The target was a ryanodine receptor Ryr domain-containing protein.

Target sequence: MENEIELIARVVHQANRVLQLHAGEENLSPKWDEAPEWQTESCIEGVQHALAGVTPITLHELWSDKKRADGWVYGEVKDEVKKTHPCLVPYLRLPESQKIKDLMFLEIVRAFRDHKNASKECWACSELDPKIAEDVANCFVCGRGLS

Starting nanobody, numbered sequentially along the chain: QVQLQESGGGLVQAGGSLRLSCAASGNKYNPLLMGWYRQAPGKERELVASIYTRGKTNYADSVKGRFTISRDNAKNTVYLQMNSLKPEDTAVYYCAALYVFGWSPKDYDPSEFDYWGQGTQVTVSS

Predicted starting complex, target first:
């Protein structure tokens, strides 16, 4: 159970690095084995939250509530002295680059959960034409025997 | 609003023991990291111990083997068991908590705790 959650966390961390590289981000997250403890523990906790059904909208509202409680208000530029932050907007108004990271994270976690729960629900096996399946000994996606 | 309520400080003789508690309220989710800092008069605040939700711990070298941090996630409470206390352990002890909202780092420095308690005095007499 914990080993599986840690495996999922490693996968989503690596996927996020791919998005960062594609976007040309200057501050690329370290590889999992080189990442600081807070980052790996945060990622593992994030997987647990996602498995429990917590949504990115909920997490954003909690973050926003905390910022507002600490005196932060909306501002186009992040300013720690004036306590302004550009992300103090509803979740749907956040930049697509931030939302896509949340969606990718969630979809990866859901894929692991659904795979575990749906032992016979491989997408390739369910979509494969029976006539074609007669010539294929094993599914190329999951490895399950077809004939 | 998250509030941290400390308890368990006091006066104790050298070699004695104390147990500090800190309960976090105001958020239904557990803090990712809870910990204890201490500050003696005229000195900088220093980390004593910290513990993640999953139970991983960190200790200052000066307290290893004498102090034990633990947490009860059902109660959002962190504990610091302090044994073999020395006069140099005398300080105001502060509870701290860090919440992480989101699945990847965005706009915060995780070396800085989000919330702090008001502090509890620990005094170790010789």
């Amino acid at each position: 159970m914990e080993n599986e959650i840690e495996l999922i966390a490693r996968v989503v961390h690596q996927a996020n690095r791919v998005l960062q590289l594609h976007a040309g981000e200057e501050n690329l997250s370290p590889k999992w084995d080189e990442a600081p403890e807070w980052q790996t523990e945060s990622c593992i906790e994030g997987v647990q939250h996602a498995l429990a059904g917590v949504t990115p909208i909920t997490l954003h509202e909690l973050w926003s509530d905390k910022k507002r409680a600490d005196g932060w208000v909306y501002g186009e530029v992040k300013d720690e002295v004036k306590k302004t932050h550009p992300c103090l907007v509803p979740y749907l108004r956040l930049p697509e680059s931030q939302k896509i990271k949340d969606l990718m994270f969630l979809e990866i976690v859901r894929a692991f959960r659904d795979h575990k729960n749906a032992s016979k629900e491989c997408w390739a096996c369910s979509e494969l034409d029976p006539k074609i399946a007669e010539d294929v000994a094993n599914c190329f996606v999951c490895g399950r025997g077809l004939s | 609003q998250v509030q941290l309520q400390e308890s368990g400080g006091g006066l104790v003789q050298a070699g004695g023991s104390l147990r500090l508690s800190c309960a976090a309220s105001g958020n239904k989710y557990n803090p990712l990291l809870m910990g204890w800092y201490r500050q003696a008069p005229g000195k900088e605040r220093e980390l004593v111990a910290s513990i993640y939700t999953r139970g991983k711990t960190n200790y200052a070298d000066s307290v290893k083997g004498r102090f034990t941090i633990s947490r009860d996630n059902a109660k959002n409470t962190v504990y610091l068991q302090m044994n073999s206390l020395k006069p140099e352990d005398t300080a105001v002890y502060y509870c701290a908590a860090l919440y992480v909202f989101g699945w990847s780092p965005k706009d915060y420095d995780p070396s800085e705790f989000d919330y702090w308690g008001q502090g509890t005095q620990v005094t170790v007499s010789s």

All structures and outcomes described here were predicted by computer, and none was checked at the bench.

The first mutant, Y29W/P110I/S111G, outperformed the starting nanobody in silico by a wide margin. In CDR1, Tyr29 had rested on target Val54 and Leu62, whereas the larger tryptophan covered target His49, Leu59 and Leu62, a patch plausibly suited to a broad aromatic face. In CDR3, Ile110 gave up the proline's contact with target Trp38, which Gly111 only grazed. Better packing and a freer backbone may both have contributed. All three mutations were kept, and this mutant became the reference, the design to beat.

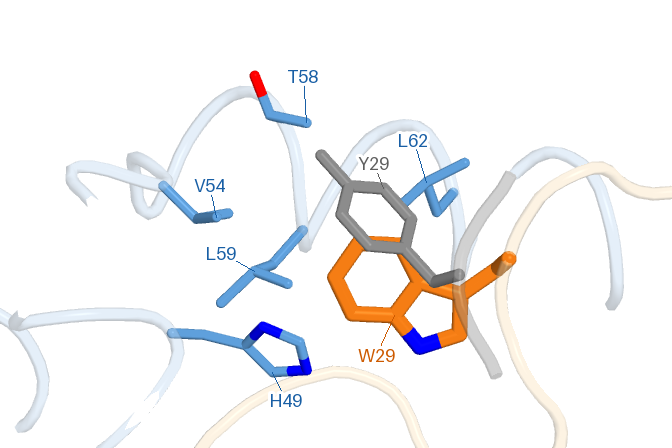
Y29W beside target His49, Val54, Leu59 and Leu62, with the old side chain in gray, the new one in orange and target residues in blue. Dashes in these pictures mark polar contacts in a single prediction; the text counts only contacts that most of the models share.

R54K/W103Y/Y108S greatly underperformed the reference in silico. Binder Arg54 had formed salt bridges with target Glu6 and Glu41, while Trp103 had filled a largely nonpolar site including target Ala50, Leu59 and Phe105. Binder Tyr108 had lain against target Trp38 and hydrogen-bonded to Gln39. The mutant could not be placed reliably on the target, so its contacts were unknown, although shrinking three engaged side chains together was a plausible cause.

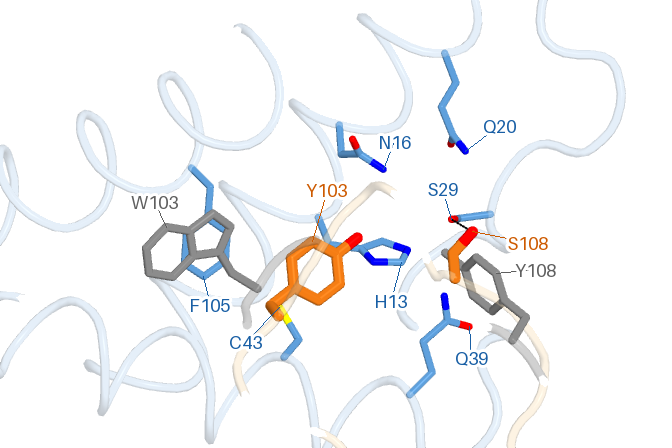
W103Y and Y108S with target residues including Asn16, Gln39, Cys43 and Phe105.

With Y108H/Y115W, the nanobody underperformed in silico. His108 kept neither of the tyrosine's contacts with target Trp38 and Gln39. Binder Tyr115 had leaned on target Lys66 and Asp70, hydrogen-bonding to the latter, but the tryptophan met target Ala69 instead. A new contact between binder Val100 and target Ser42 apparently did not compensate.

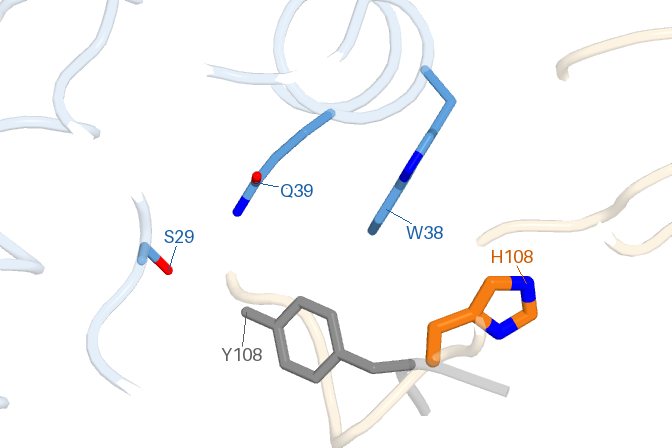
Y108H near target Ser29, Trp38 and Gln39.

Next came Y52F/D114I, which underperformed heavily in silico. Phe52 in CDR2 still sat against target Glu37, Trp38 and Glu41, but without the hydroxyl it lost hydrogen bonds to Glu37 and the Trp38 backbone. Ile114 could not replace the aspartate's salt bridge to target Lys66, and binder Tyr99 and Tyr115 also parted from that lysine. Each mutation removed a polar link, so either could have been responsible.

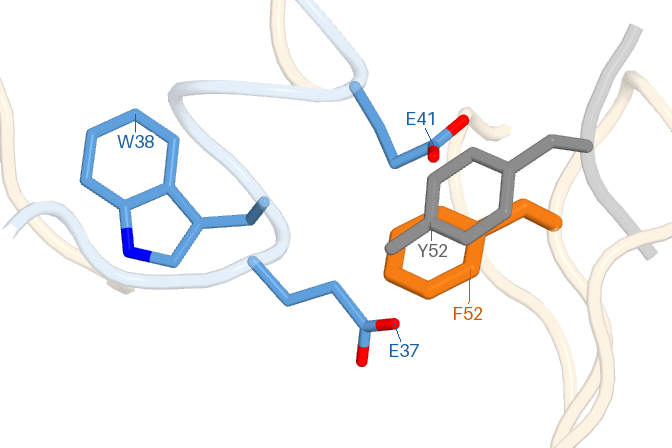
Y52F alongside target Glu37, Trp38 and Glu41.

The Y108K/Y115W mutant underperformed the reference in silico. Lysine at 108, like histidine, found no lasting partner. This time Trp115 stayed on target Lys66 and Asp70, though without the tyrosine's hydrogen bond. Elsewhere, binder Asp107 gained a hydrogen bond to target Trp63, and binder Arg54 lost its bridge to target Glu6. Because Y115W again accompanied a change at 108, their effects could not be separated.

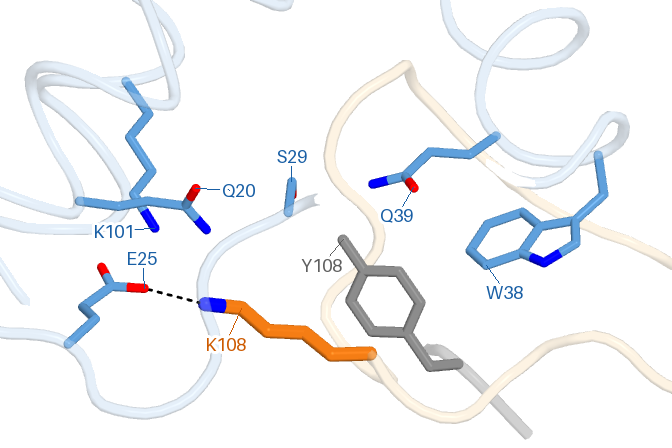
Y108K with surrounding target residues, including Glu25, Trp38, Gln39 and Lys101.

In silico, L32M/F101L/D107M underperformed by a large margin. Binder Phe101 had spanned target Leu62, Trp63 and Lys66, but leucine reached only Trp63. Met32 held on to target Glu41 and Ser42 while losing Trp38, and Met107, like the aspartate before it, made only glancing contact. The losses suggested that a hydrophobic replacement also needed a matching shape.

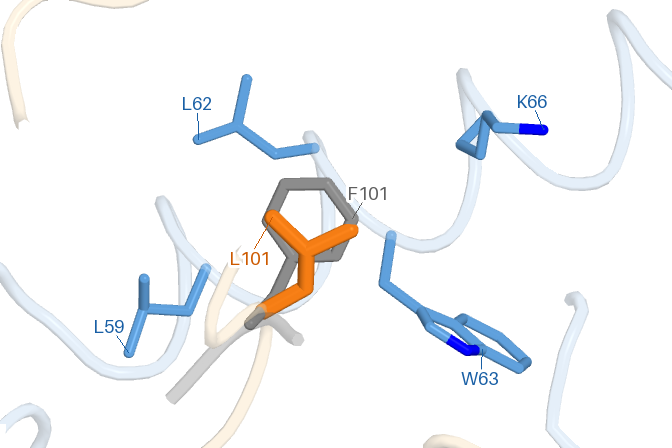
F101L next to target Leu59, Leu62, Trp63 and Lys66.

The pair L32V/D114G severely underperformed in silico and yielded no dependable model of the complex. In the reference, binder Leu32 had nestled among target Trp38, Glu41 and Ser42, and binder Asp114 had paired with target Lys66. Valine may have been too short to fill the first site, and glycine had no charge to offer the second.

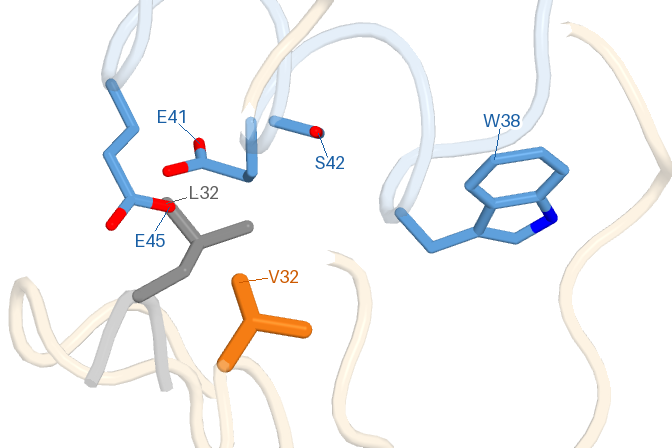
L32V among target Trp38, Glu41, Ser42 and Glu45.

Combining T53I/W103S/Y115R gave a mutant that strongly underperformed in silico. Binder Trp103 had touched target Gly46, Ala50, Pro56, Leu59, Phe105 and Leu106 and hydrogen-bonded to Asp102; serine retained only Phe105. Ile53 merely brushed target Glu45, where threonine had fitted closely. Arg115 formed a salt bridge with target Asp70 but left Lys66. Removing the indole caused the most extensive loss of packing, making it a likely, though not isolated, contributor.

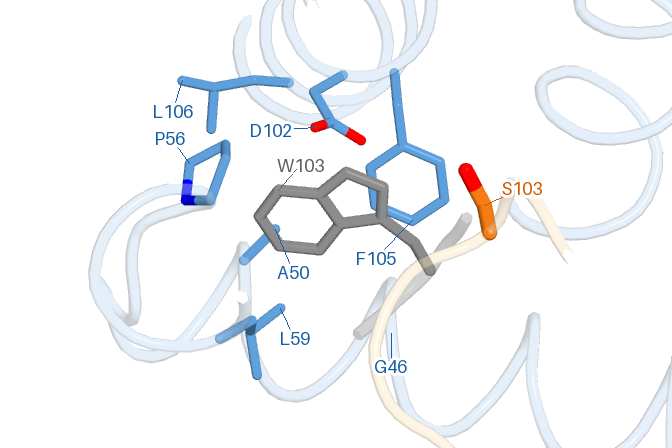
W103S with target residues including Ala50, Pro56, Leu59, Asp102 and Phe105.

Y52E/S104D/D107Y underperformed drastically in silico, and its position on the target remained unresolved. Binder Ser104 and Asp107 had made little or no contact, whereas Tyr52 had been closely engaged with target Glu37, Trp38 and Glu41. Glutamate there removed the ring and would have put a negative charge beside two acidic side chains, so repulsion was a reasonable suspect.

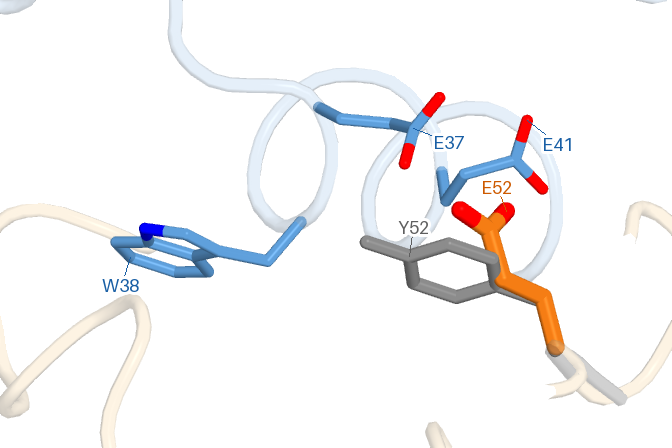
Y52E, overlaid on the reference pose, beside target Glu37, Trp38 and Glu41.

The mutant carrying T53I/D107N/Y115L also greatly underperformed in silico, with no trustworthy pose to inspect. Isoleucine removed the hydroxyl of binder Thr53 next to target Glu45, and leucine could not reproduce the hydrogen bond from binder Tyr115 to target Asp70. Asparagine neutralized binder Asp107, which had only skimmed target Trp63 and Lys78. Which change mattered most was unclear.

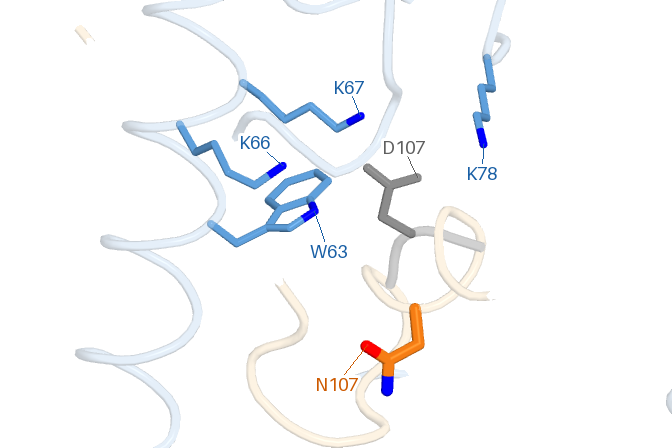
D107N near target Trp63, Lys66, Lys67 and Lys78.

For F101M/D109G/G111D, the result was again a large underperformance in silico. Met101, like leucine earlier, kept target Trp63 but lost Leu62 and Lys66, strengthening the case for an aromatic ring. Binder Asp109 had formed salt bridges with target Lys67 and Lys78, whereas glycine managed just a backbone hydrogen bond to Lys78. The new Asp111 bridged to that lysine, but also sat near the like charge of target Glu80.

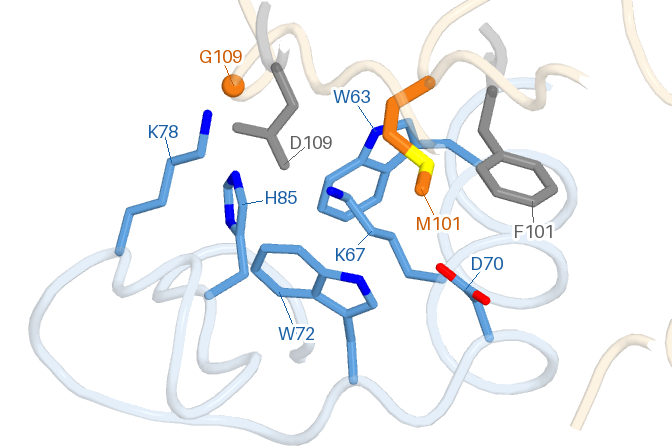
F101M and D109G, with the old binder overlaid on the new pose, near target Trp63, Lys67, Asp70 and Lys78.

S104A/Y115E outperformed the reference in silico. Binder Ser104 had lacked a stable partner, while the less polar alanine settled against target Phe105. Glu115 exchanged the tyrosine's hydrogen bond to target Asp70 for a salt bridge to Lys66, despite lying close to the acidic Asp70. Binder Pro105 also gained contacts with target Trp38 and Gln39, although binder Arg54 let go of target Glu6. The added packing and charge pairing may both have helped, and both mutations passed into the new reference.

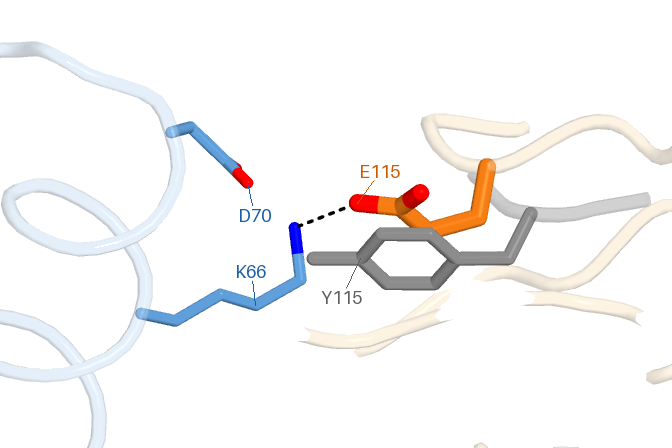
Y115E beside target Lys66 and Asp70.

Against that reference, Y52R/R54V/W103M underperformed sharply in silico. No convincing complex emerged, so only the former contacts offered clues. The mutations removed the binder's Tyr52 ring from target Glu37, Trp38 and Glu41, its Arg54 charge from Glu41, and its Trp103 indole from the site around target Leu59 and Phe105. Although arginine at 52 suited the nearby acids in charge, disturbing CDR2 and CDR3 together probably cost too much.

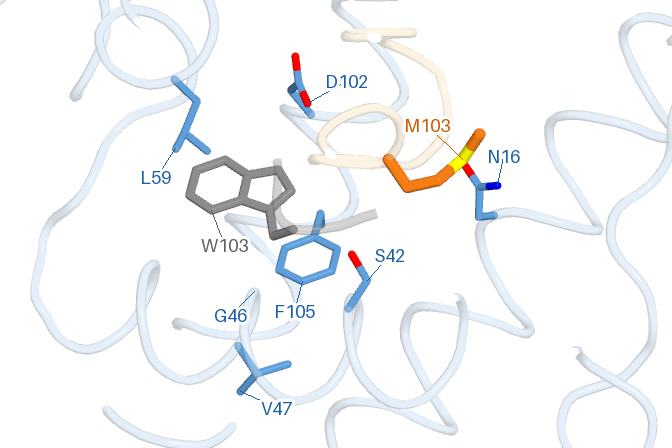
W103M, overlaid on the reference pose, with target residues including Gly46, Leu59, Asp102 and Phe105.

F101Y/K106Y roughly matched the reference in silico. Tyr101 preserved the phenylalanine's contacts with target Leu62, Trp63 and Lys66, as leucine and methionine had not. Tyr106 traded the lysine's salt bridge to target Asp102 for packing against target Asn16, Gln98 and Lys101. Gains and losses may have cancelled, and neither mutation was carried forward.

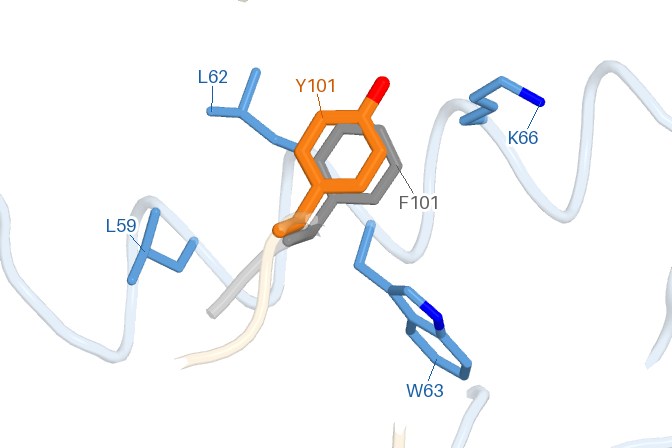
F101Y alongside target Leu59, Leu62, Trp63 and Lys66.

With A104N/K106R/Y108T, the nanobody outperformed the reference in silico. Arg106 kept the salt bridge to target Asp102, lay against Cys87, Leu94 and Gln98, and hydrogen-bonded to both the side chain and backbone of Gln98. Arginine's broad guanidinium group can serve several partners at once, which may explain the gain, although K106R was never tried alone.

The other two positions lost contacts. Asn104 left target Phe105, and Thr108 only grazed target Trp38, whereas the tyrosine had by then rested on target Trp63, His85, Cys87 and Gln98. Binder Trp103 also shifted from target Gly46, Ala50 and Thr55 toward Val12, suggesting that the loop had resettled. This triple mutant became the reference.

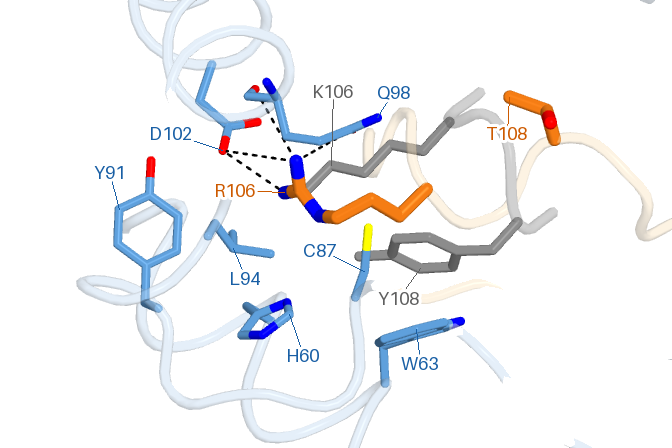
K106R and Y108T with target residues including Trp63, Cys87, Leu94, Gln98 and Asp102.

In silico, Y52F/R106F underperformed the updated reference by a wide margin. Phe106 made no persistent contact, forfeiting the arginine's whole network around target Gln98 and Asp102. Phe52 again preserved the ring packing but lost the hydrogen bonds to target Glu37 and Trp38. Both mutants containing Y52F thus fared poorly, though each had also lost a salt bridge through its other mutation.

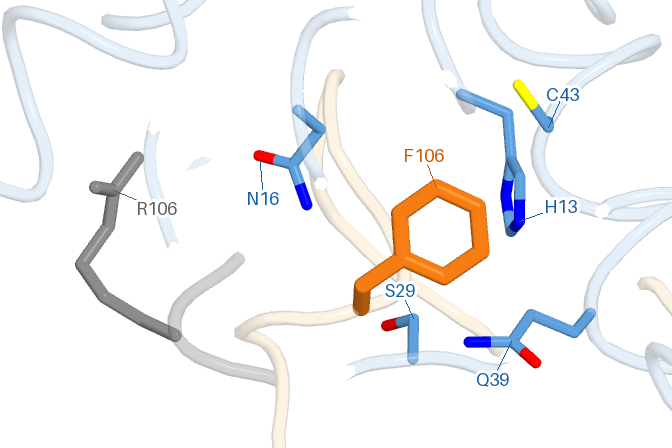
R106F, with the old binder overlaid on the new pose, and target His13, Asn16, Ser29, Gln39 and Cys43.

N104S/D109L/I110F strongly underperformed the reference in silico. Leu109 could not maintain the aspartate's salt bridge to target Lys78, and Phe110 lost the backbone hydrogen bond that isoleucine had made to target Trp38. Binder position 104 remained marginal. Further away, binder Thr53 lost its hydrogen bond to target Glu45, and binder Trp103 slid back toward target Gly46, Ala50 and Pro56. The missing polar links offered a plausible explanation.

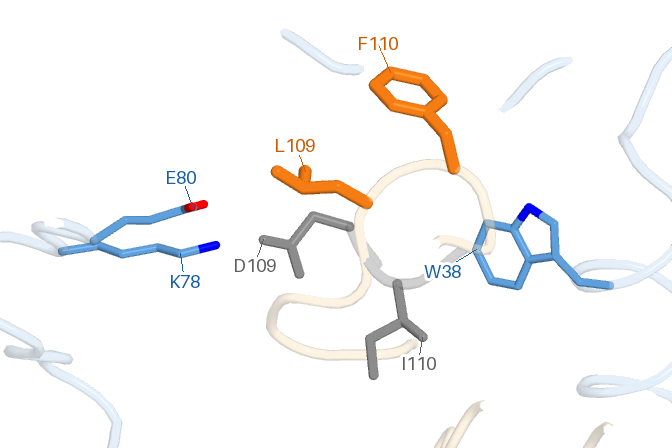
D109L and I110F near target Trp38, Lys78 and Glu80.

The best design overall was therefore Y29W/S104N/K106R/Y108T/P110I/S111G/Y115E. It far outperformed the starting nanobody in silico, and its interface was predicted with confidence.

Final sequence: QVQLQESGGGLVQAGGSLRLSCAASGNKWNPLLMGWYRQAPGKERELVASIYTRGKTNYADSVKGRFTISRDNAKNTVYLQMNSLKPEDTAVYYCAALYVFGWNPRDTDIGEFDEWGQGTQVTVSS

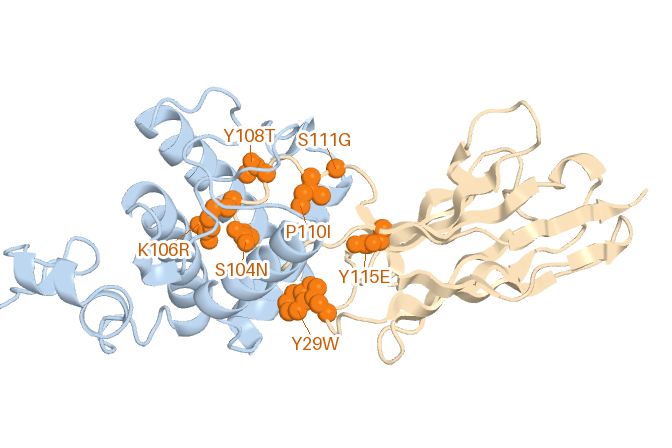
The whole final complex, with the target in pale blue, the binder in pale orange and side chains that differ from the start as orange spheres.

Taken together, the predictions favored large aromatic side chains at three binder positions: tryptophan at 29 against target His49, Leu59 and Leu62; phenylalanine or tyrosine at 101 across target Leu62, Trp63 and Lys66; and tryptophan at 103 beside target Phe105, although its other neighbors varied between models. Leucine at 32 suited the surface formed by target Trp38, Glu41 and Ser42.

Around this packing, the models favored complementary charges and hydrogen bonds. The target's acidic Glu37, Glu41 and Glu45 were met by donors and positive charges in CDR2, namely Tyr52, Thr53, Arg54, Lys56 and Asn58. In CDR3, arginine at 106 suited target Gln98 and Asp102, aspartate at 109 paired with target Lys78, and acidic residues at 114 and 115 paired with target Lys66.

Because mutations always came in groups, the warnings applied to patterns more firmly than to single residues. The predictions disfavored shrinking binder Trp103, replacing the ring at 101 with an aliphatic chain, removing the hydroxyl or ring of Tyr52, and exchanging the salt-bridging residues at 109 and 114 for uncharged ones. At 106, an aromatic replacement came with no gain in one mutant and a large loss in another, leaving arginine as the favored choice.